# Substitutions in a minibinder against a Burkholderia DUF2486 protein

The target is a DUF2486 family protein from Burkholderia, and the sequence used may represent just one of its domains.

Target sequence: MLEAQASLEAPPARQGMLDAIQTLVTQVDNGKGAVFARRLGLSKTTVHHWLKEGGAPALPAHLRIASQTGLPLQRLLTGNLDGWTPCTAEVHQLAMLFPAETKRATARSIDWEKVRDELHTFSRLPSIISVAEAARRLDVDTRLLYQNAKKEARVLAERWRQYLQRRKEQSVGNARTVIEAACRDIIADGKAINLRDLNARVPKEVLGSIRGVIDVLQEVKEALGVS

The starting design is an 80-residue minibinder that meets the target with three helices.

Starting sequence: QSYFQEYFEGMSREEQREELFEMAALLIRALRRLARFHRRARRRGGSDDAAVAARFRRLLRALLEYFRVPFEAFRMVFSQ

A model of the two together, with the target as the first chain:
């Protein structure tokens, strides 16, 4: 049902949401974007950036808008204000759960040249760290790193991805060595390589560490010159 | 397909994972604040414990509902 309806009505992505935010600013704070931004716990110019300068709210900001206005998140994201009315007292209490974050700087207050230099330094550390860990060390929102130091953040993300891949390949390589040795033993016994004899010689833990053990076995057969 | 489904589909897997962690951190912080507000209300509430408990349940339900949409969208995109 939802998938079929979504395909038929091709939902407005960004513009519908931004139009809804403009309407909320008008009805909640008399069109004063700076007042609305302060209601959200954000810098005075943030709403202007969203509406006038090609920006968009990050995911936490979507949640703050929904909590502060009482508009359900799904309706905010589709630009649907049908039946919406201004906040109730319970919505105000919910909003207290999302106060301004004083320990994280806004994008406007951040010295982005210094942050980019620090990210560059992190990319040269002997310890490989994720972008999320870098964000924690710099006390900067991960989203802002991707928005304002995109090149540097992508270098860290790629280093992290490669590190995880190398760890995975080391695990597979160790298992391949054990399987190859078992295959050589089977051949030395005068037998064709087969899964029954392989299972008898290779620990279950080693076989269980590999996806596609059939593919690995085929590669080993080819490397050993057998069929 | 909702805006959040398109939002997550436009990200790499690493970006999706990082966004999920930030969303979870926001939820955890909100839950801690809700628990703190509930404890304060119980200390001040005197004999009206049922009203305090009802308010807590309503706020908890509302909080979880706000997070339901993005978590469901992530699950659909990530799990296929």
């Amino acid at each position: 049902m939802l998938e079929a309806q979504a395909s038929l009505e091709a939902p407005p992505a960004r513009q519908g949401m931004l139009d809804a935010i403009q309407t909320l600013v008008t009805q909640v704070d008399n069109g004063k974007g700076a007042v609305f931004a302060r209601r959200l716990g954000l810098s005075k110019t943030t709403v202007h950036h969203w509406l006038k300068e090609g920006g968009a709210p990050a995911l936490p900001a979507h949640l703050r808008i929904a909590s502060q206005t009482g508009l359900p998140l799904q309706r905010l994201l589709t630009g649907n204000l049908d039946g919406w009315t201004p906040c109730t007292a319970e919505v105000h209490q919910l909003a207290m759960l999302f106060p301004a974050e004083t320990k994280r700087a806004t994008a406007r207050s951040i010295d982005w040249e210094k942050v980019r230099d620090e990210l560059h330094t992190f990319s040269r550390l002997p310890s490989i760290i994720s972008v999320a860990e870098a964000a924690r060390r710099l006390d900067v929102d991960t989203r802002l790193l991707y928005q304002n130091a995109k090149k540097e953040a992508r270098v860290l993300a790629e280093r992290w991805r490669q590190y995880l891949q190398r760890r995975k390949e080391q695990s597979v390589g160790n298992a391949r060595t054990v399987i190859e040795a078992a295959c050589r033993d089977i051949i030395a016994d005068g037998k064709a390589i087969n899964l029954r004899d392989l299972n008898a010689r290779v620990p279950k833990e080693v076989l269980g560490s590999i996806r596609g053990v059939i593919d690995v076995l085929q590669e080993v057969k080819e490397a050993l010159g057998v069929s | 397909q909702s805006y959040f489904q398109e939002y997550f589909e436009g990200m790499s897997r690493e970006e999706q994972r990082e966004e999920l962690f930030e969303m979870a951190a926001l939820l955890i912080r909100a839950l801690r604040r809700l628990a703190r507000f509930h404890r304060r209300a119980r200390r001040r509430g005197g004999s009206d414990d049922a009203a305090v408990a009802a308010r807590f349940r309503r706020l908890l339900r509302a909080l979880l509902e706000y997070f339901r949409v993005p978590f469901e969208a992530f699950r659909m995109v990530f799990s296929q």

The site is mostly helical. It includes the target's Leu59, Pro60, Leu63, Leu73 and Leu77, along with a stretch from Glu90 to Glu101 that ends in a loop. All structures and binding effects here are computed, and none has been tested experimentally.

Each variant is built on and compared with the current lead, initially the starting design. Substitutions always refer to the binder.

## Glu18Arg + Leu26Met

The Glu18Arg + Leu26Met variant is predicted to keep about the affinity of the current lead. Both positions lie in helix 2. Glu18 rests against the target's Tyr146, whereas arginine finds no lasting partner. Met26 covers the same target residues as leucine (Pro60, Leu63 and Phe98), as might be expected of a similarly sized hydrophobic side chain. The binder's Tyr3 also reaches the target's Arg14. Neither substitution is kept.

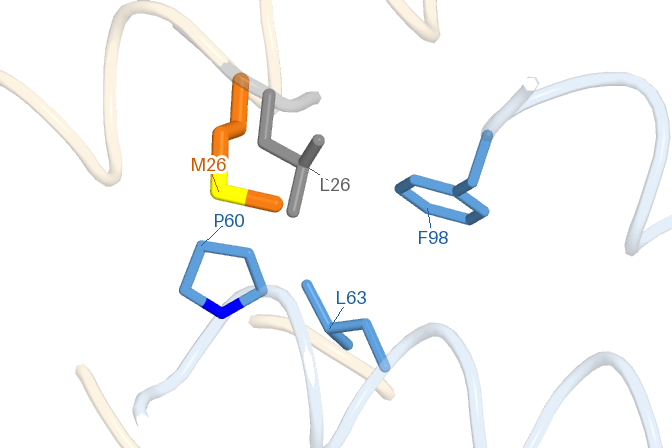
Leu26Met beside the target's Pro60, Leu63 and Phe98, with the old side chain gray, the new one orange and target residues blue. These views use one predicted model apiece and draw its polar contacts as dashes; the description keeps to bonds found in a majority of the models.

## Arg33Lys + Phe37Trp + Val69Ala

My guess from the models is that Arg33Lys + Phe37Trp + Val69Ala weakens binding. In the lead, Arg33 lies against the target's Leu97 and Pro99, Phe37 against Met96 and Leu97, and Val69 grazes Leu73 and Gln74. The variant has no reliable placement, so its contacts cannot be read. Losing arginine's guanidinium group or adding tryptophan's bulk could disturb the fit around target Leu97.

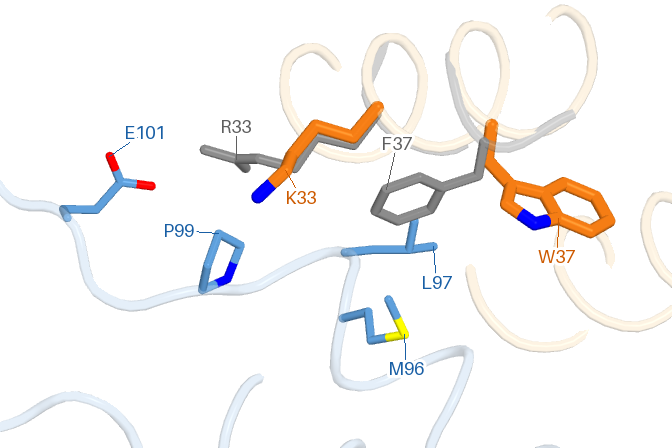
Arg33Lys and Phe37Trp, overlaid on the earlier pose, near the target's Met96, Leu97, Pro99 and Glu101.

## Glu6Gln + Leu26Lys + Val69Lys

When Glu6Gln + Leu26Lys + Val69Lys is introduced, the predicted complex is weaker. Binder residues Glu6 and Val69 only brush the target, but Leu26 sits in the nonpolar patch of target Pro60, Leu63 and Phe98. Burying a lysine charge there is a plausible cost, although the variant yields no dependable pose to confirm it.

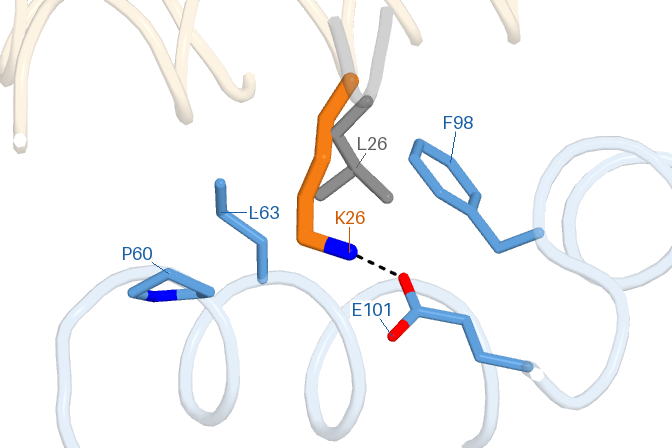
Leu26Lys with the target's Pro60, Leu63, Phe98 and Glu101.

## Arg29Val + Leu59Phe

The Arg29Val + Leu59Phe variant is expected to lose affinity. Valine removes a positive charge that lightly touches the target's Glu101, and phenylalanine puts a rigid ring where the binder's Leu59, in helix 3, meets target Gln93. Either could matter, but the binder's position becomes too uncertain to tell.

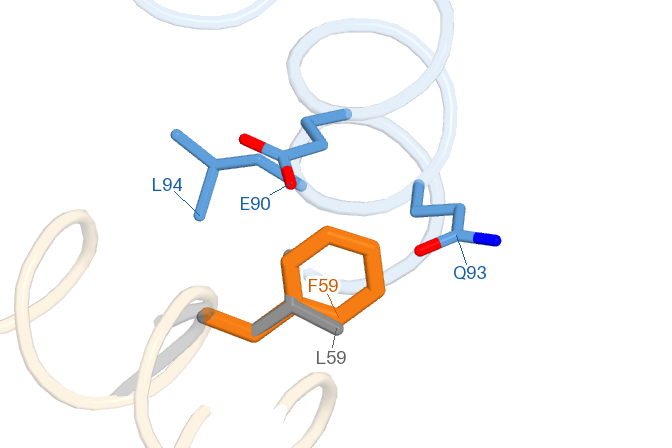
Leu59Phe, overlaid on the earlier pose, near the target's Glu90, Gln93 and Leu94.

## Phe37Met

The models suggest that Phe37Met leaves binding about unchanged. The helix 2 ring lies on the target's Met96 and Leu97, while methionine only skims Gln93 and Leu97. That this packing can thin without clear cost suggests it contributes little. The lead keeps Phe37.

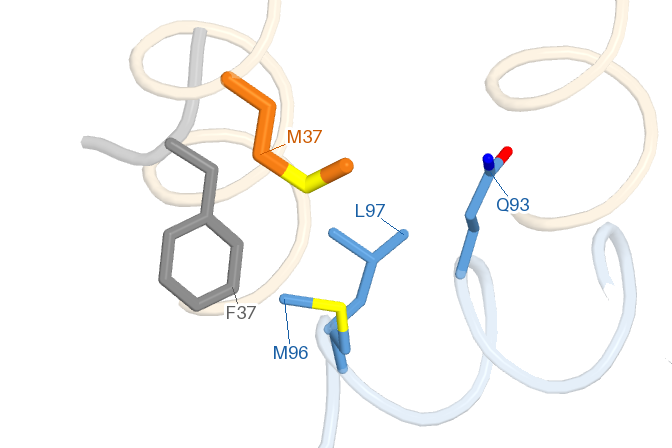
Phe37Met beside the target's Gln93, Met96 and Leu97.

## Glu18Phe + Arg33Phe

With Glu18Phe + Arg33Phe, the modeled complex is weaker. Aromatic rings replace two charged residues of helix 2, one facing the target's Tyr146 and the other its Leu97 and Pro99. No trustworthy pose emerges. Arginine can pack with its stem while keeping a polar tip in water, which phenylalanine cannot, though position 18 may share the blame.

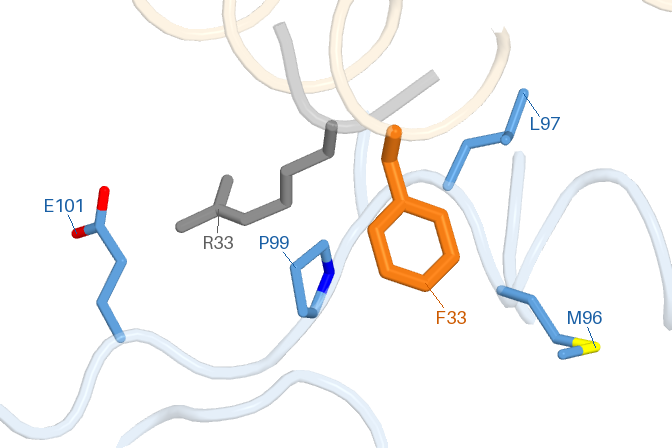
Arg33Phe near the target's Met96, Leu97, Pro99 and Glu101.

## Glu15Asp + Glu19Met + Arg33Glu

The Glu15Asp + Glu19Met + Arg33Glu variant is predicted to lose affinity, and it does not dock with confidence. It shortens the side chain touching target Tyr146, makes the one touching target Leu59 nonpolar, and reverses the charge at binder position 33. Repulsion from the target's nearby Glu101 is one possible explanation.

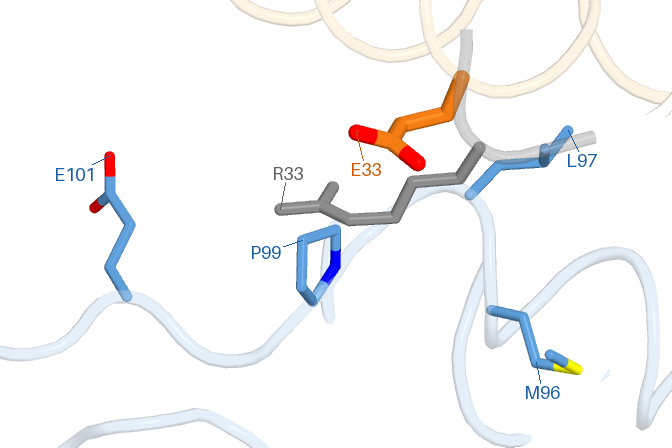
Arg33Glu near the target's Met96, Leu97, Pro99 and Glu101.

## Leu59Met + Phe67Trp

My reading of the models is that Leu59Met + Phe67Trp leaves binding much the same. In helix 3, Met59 retains the target's Gln93 and adds Leu97, while Trp67 gives up phenylalanine's contacts with target Leu63 and Phe98. The binder shifts, bringing its Glu22 and Met23 onto target Pro60 but drawing its Phe4 off target Leu73. Gains and losses may cancel, and the lead is unchanged.

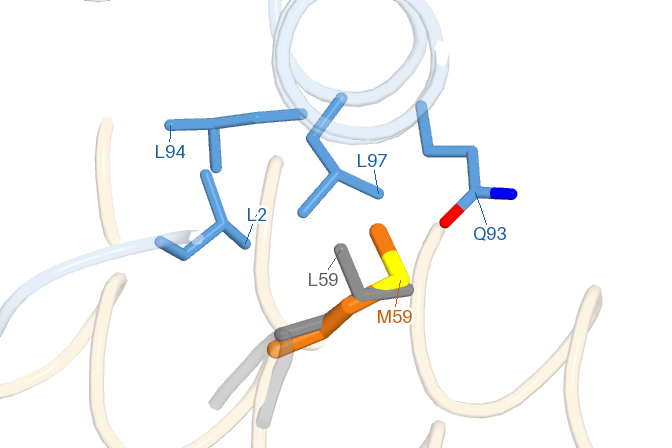
Leu59Met, with the old binder overlaid on the new pose, near the target's Leu2, Gln93, Leu94 and Leu97.

## Glu14Thr + Glu15Tyr + Arg33Tyr

When Glu14Thr + Glu15Tyr + Arg33Tyr is introduced, the computed complex is weaker and its geometry unresolved. In the lead, Glu14 grazes the target around Tyr146 and Trp160, and Glu15 rests on Tyr146. Every variant replacing the binder's Arg33 has now fared worse, which suggests that arginine suits the target's Leu97 and Pro99, but each also carries other substitutions.

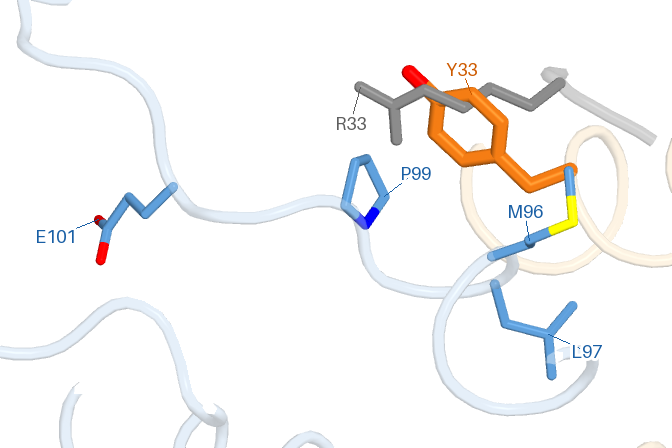
Arg33Tyr near the target's Met96, Leu97, Pro99 and Glu101.

## Glu9Arg

The Glu9Arg variant is expected to lose affinity. Glu9 lies in the binder loop after helix 1 and has no persistent contact with the target, yet reversing its charge leaves no convincing pose. The contacts do not explain this, and the starting design remains the lead.

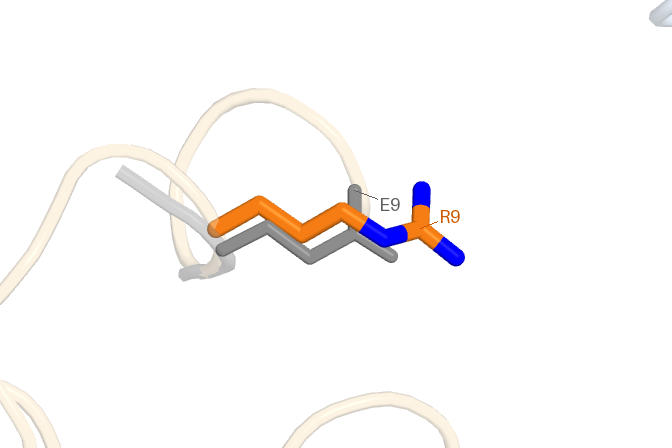
Glu9Arg, overlaid on the earlier pose, with no target residue close enough to draw.

## Glu9Arg + Met23Val + Leu26Met

The models suggest that Glu9Arg + Met23Val + Leu26Met greatly strengthens binding. Arg9 stays clear of the target, and Met26 keeps leucine's partners. Val23, in helix 2, touches target Leu63 as well as the Leu59 that methionine reaches. The pose shifts: the binder's Tyr3 hydrogen-bonds to target His62, its Pro70 meets target Leu63 and its Phe74 meets target Leu59, while its Phe4 leaves target Leu73.

Compact valine may let the helices settle differently against these leucines. It is the only substitution not tried before, but it is never tested alone, so the gain belongs to the combination. All three carry forward into the new lead.

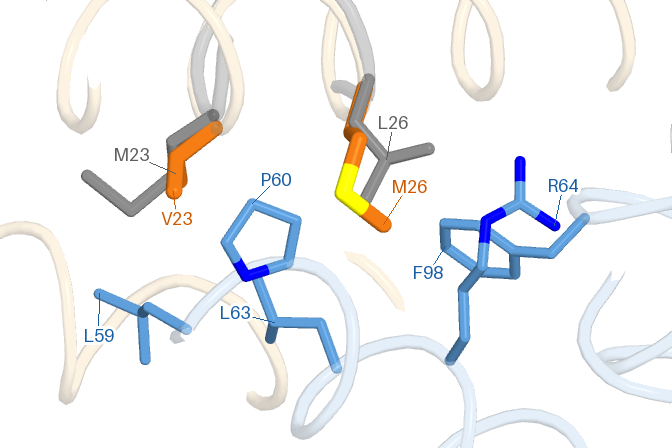
Met23Val and Leu26Met, with the old binder overlaid on the new pose, beside the target's Leu59, Pro60, Leu63, Arg64 and Phe98.

## Phe21Gln + Ala30Gly + Ala62Trp

With Phe21Gln + Ala30Gly + Ala62Trp, the predicted complex is weaker. Gln21 loses phenylalanine's packing on the target's Leu125, Ser127 and Arg137. Gly30 only grazes target Phe98, where alanine packs, and glycine also tends to destabilize helices. Trp62 reaches target Glu90 and Leu94, and the binder's Arg29 gains a salt bridge to target Glu101.

However, the binder moves, losing the hydrogen bond from its Tyr3 and the packing of its Met26 on target Phe98 and Phe74 on target Leu59. The new contacts apparently fail to compensate, and the variant is dropped.

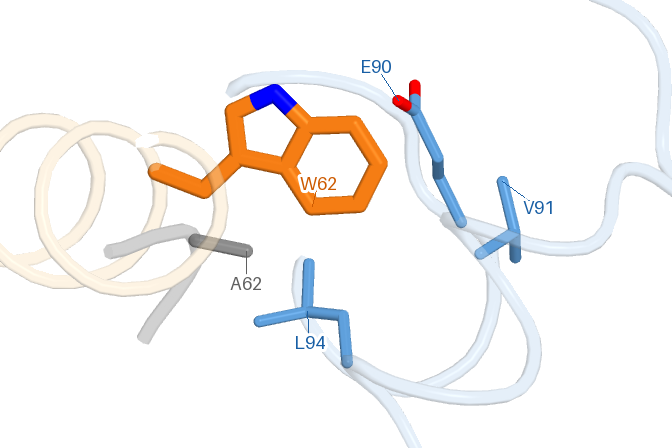
Ala62Trp beside the target's Glu90, Val91 and Leu94.

## Glu22Asn + Arg55Tyr + Phe74Leu

The Glu22Asn + Arg55Tyr + Phe74Leu variant is predicted to lose much affinity. Tyr55 packs against and hydrogen-bonds to the target's Gln93, which arginine only brushes, and the shifted binder sets its Leu63 on target Leu94. But the smaller Asn22 and Leu74 nearly lose touch with target Pro60 and Leu59, respectively. Packing at that patch may matter more than an added hydrogen bond elsewhere. The lead stands.

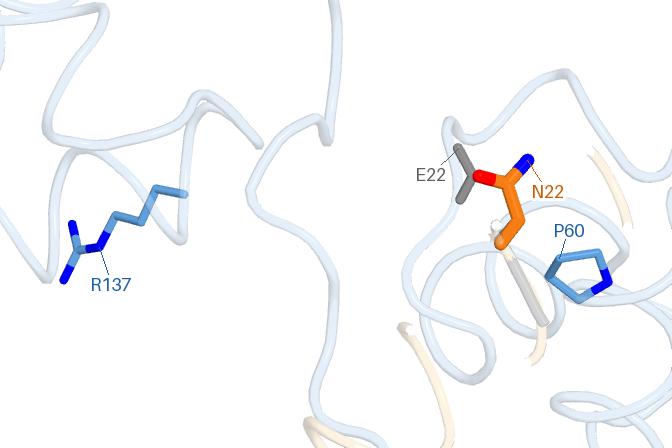
Glu22Asn near the target's Pro60 and Arg137.

## Tyr7His

My guess from the models is that Tyr7His greatly strengthens binding. This helix 1 position packs on the target's Ala58 and Leu59 with either ring, and histidine gives up tyrosine's hydrogen bond to the Leu59 backbone. As the pose shifts, binder Tyr3, Glu19 and Met26 gain target Leu8, Ala58 and Arg64, respectively. Binder Tyr3 loses its hydrogen bond to target His62, and binder Phe4 and Phe67 leave target Leu77 and Leu63.

The substitution alone accounts for the gain, though the contacts do not clearly show why. A smaller ring may seat better against the start of the target helix. This variant becomes the lead.

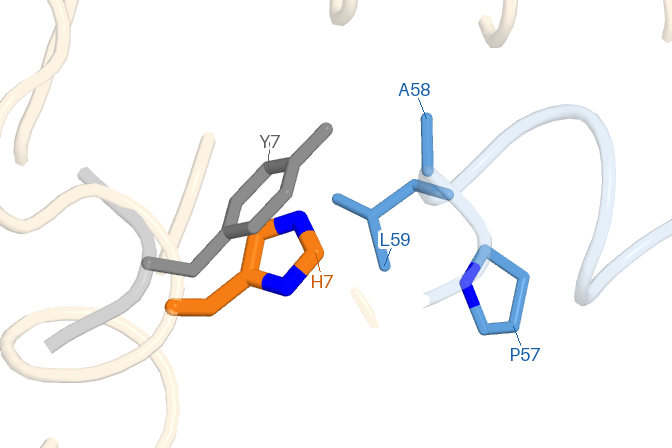
Tyr7His, with the old binder overlaid on the new pose, beside the target's Pro57, Ala58 and Leu59.

## Glu19Gln + Pro70Leu

When Glu19Gln + Pro70Leu is introduced, the modeled complex is tighter. Gln19 keeps glutamate's packing on target Ala58 and Pro60 and its hydrogen bond to the Leu59 backbone, though it no longer packs on Leu59. A neutral amide may be easier to bury there. In helix 3, Leu70 packs on target Leu73, which proline scarcely reaches.

The binder's Tyr3 leaves target Leu8 and regains its hydrogen bond to His62, and its Phe4 returns to target Leu77. The two substitutions cannot be credited separately, and both are kept.

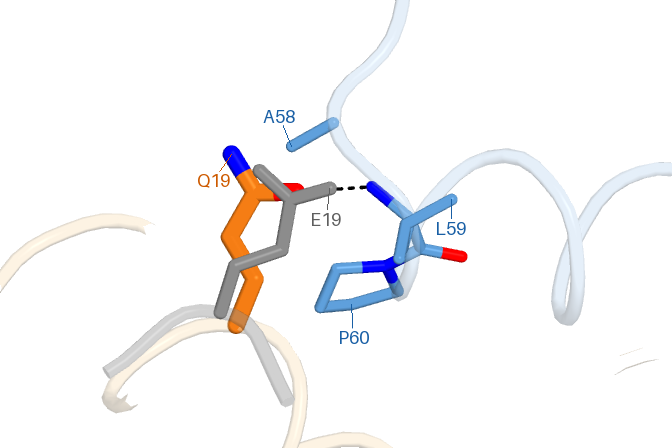
Glu19Gln beside the target's Ala58, Leu59 and Pro60.

## The final design and what the target favors

The best design is Tyr7His + Glu9Arg + Glu19Gln + Met23Val + Leu26Met + Pro70Leu. It has a confidently modeled interface and is predicted to bind far better than the start.

Final sequence: QSYFQEHFRGMSREEQREQLFEVAAMLIRALRRLARFHRRARRRGGSDDAAVAARFRRLLRALLEYFRVLFEAFRMVFSQ

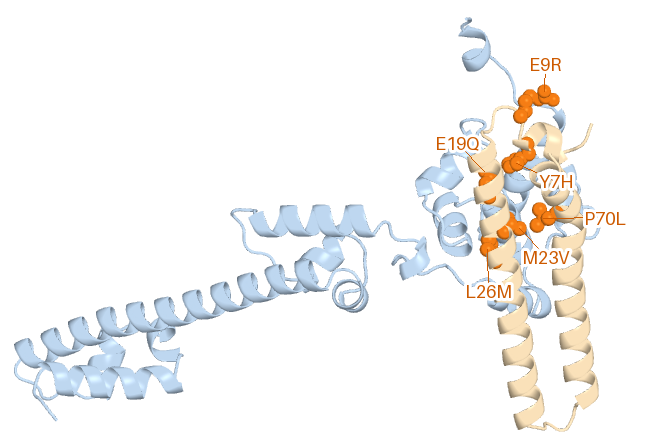
The whole final complex, with the target pale blue, the binder pale orange and side chains that differ from the start as orange spheres.

The predictions favor close, mostly nonpolar coverage of the target from Ala58 to Leu63, and every improvement includes a substitution facing that stretch. On the binder, this means histidine over tyrosine at 7, a hydrogen-bonding side chain such as glutamine at 19, compact valine at 23, and methionine or leucine at 26. Binder Tyr3 bonds to target His62, while binder Phe4 and Leu70 cover target Leu77 and Leu73.

The target's Leu94, Leu97 and Phe98 form a second hydrophobic surface, covered by binder Ala30, Leu34, Leu59, Leu63 and Tyr66, with position 37 also accepting methionine. Arginines suit the rim: binder Arg29 and Arg58 pair with target Glu101 and Glu90, and Arg33 bonds to the target's Leu97 backbone.

The models discourage lysine at binder position 26, glycine at 30, replacing Arg33, and trimming 21, 22 or 74, although these warnings all come from combined substitutions. Added bulk at the rim is not favored when it comes with looser packing around the target's Leu59, Pro60 or Phe98.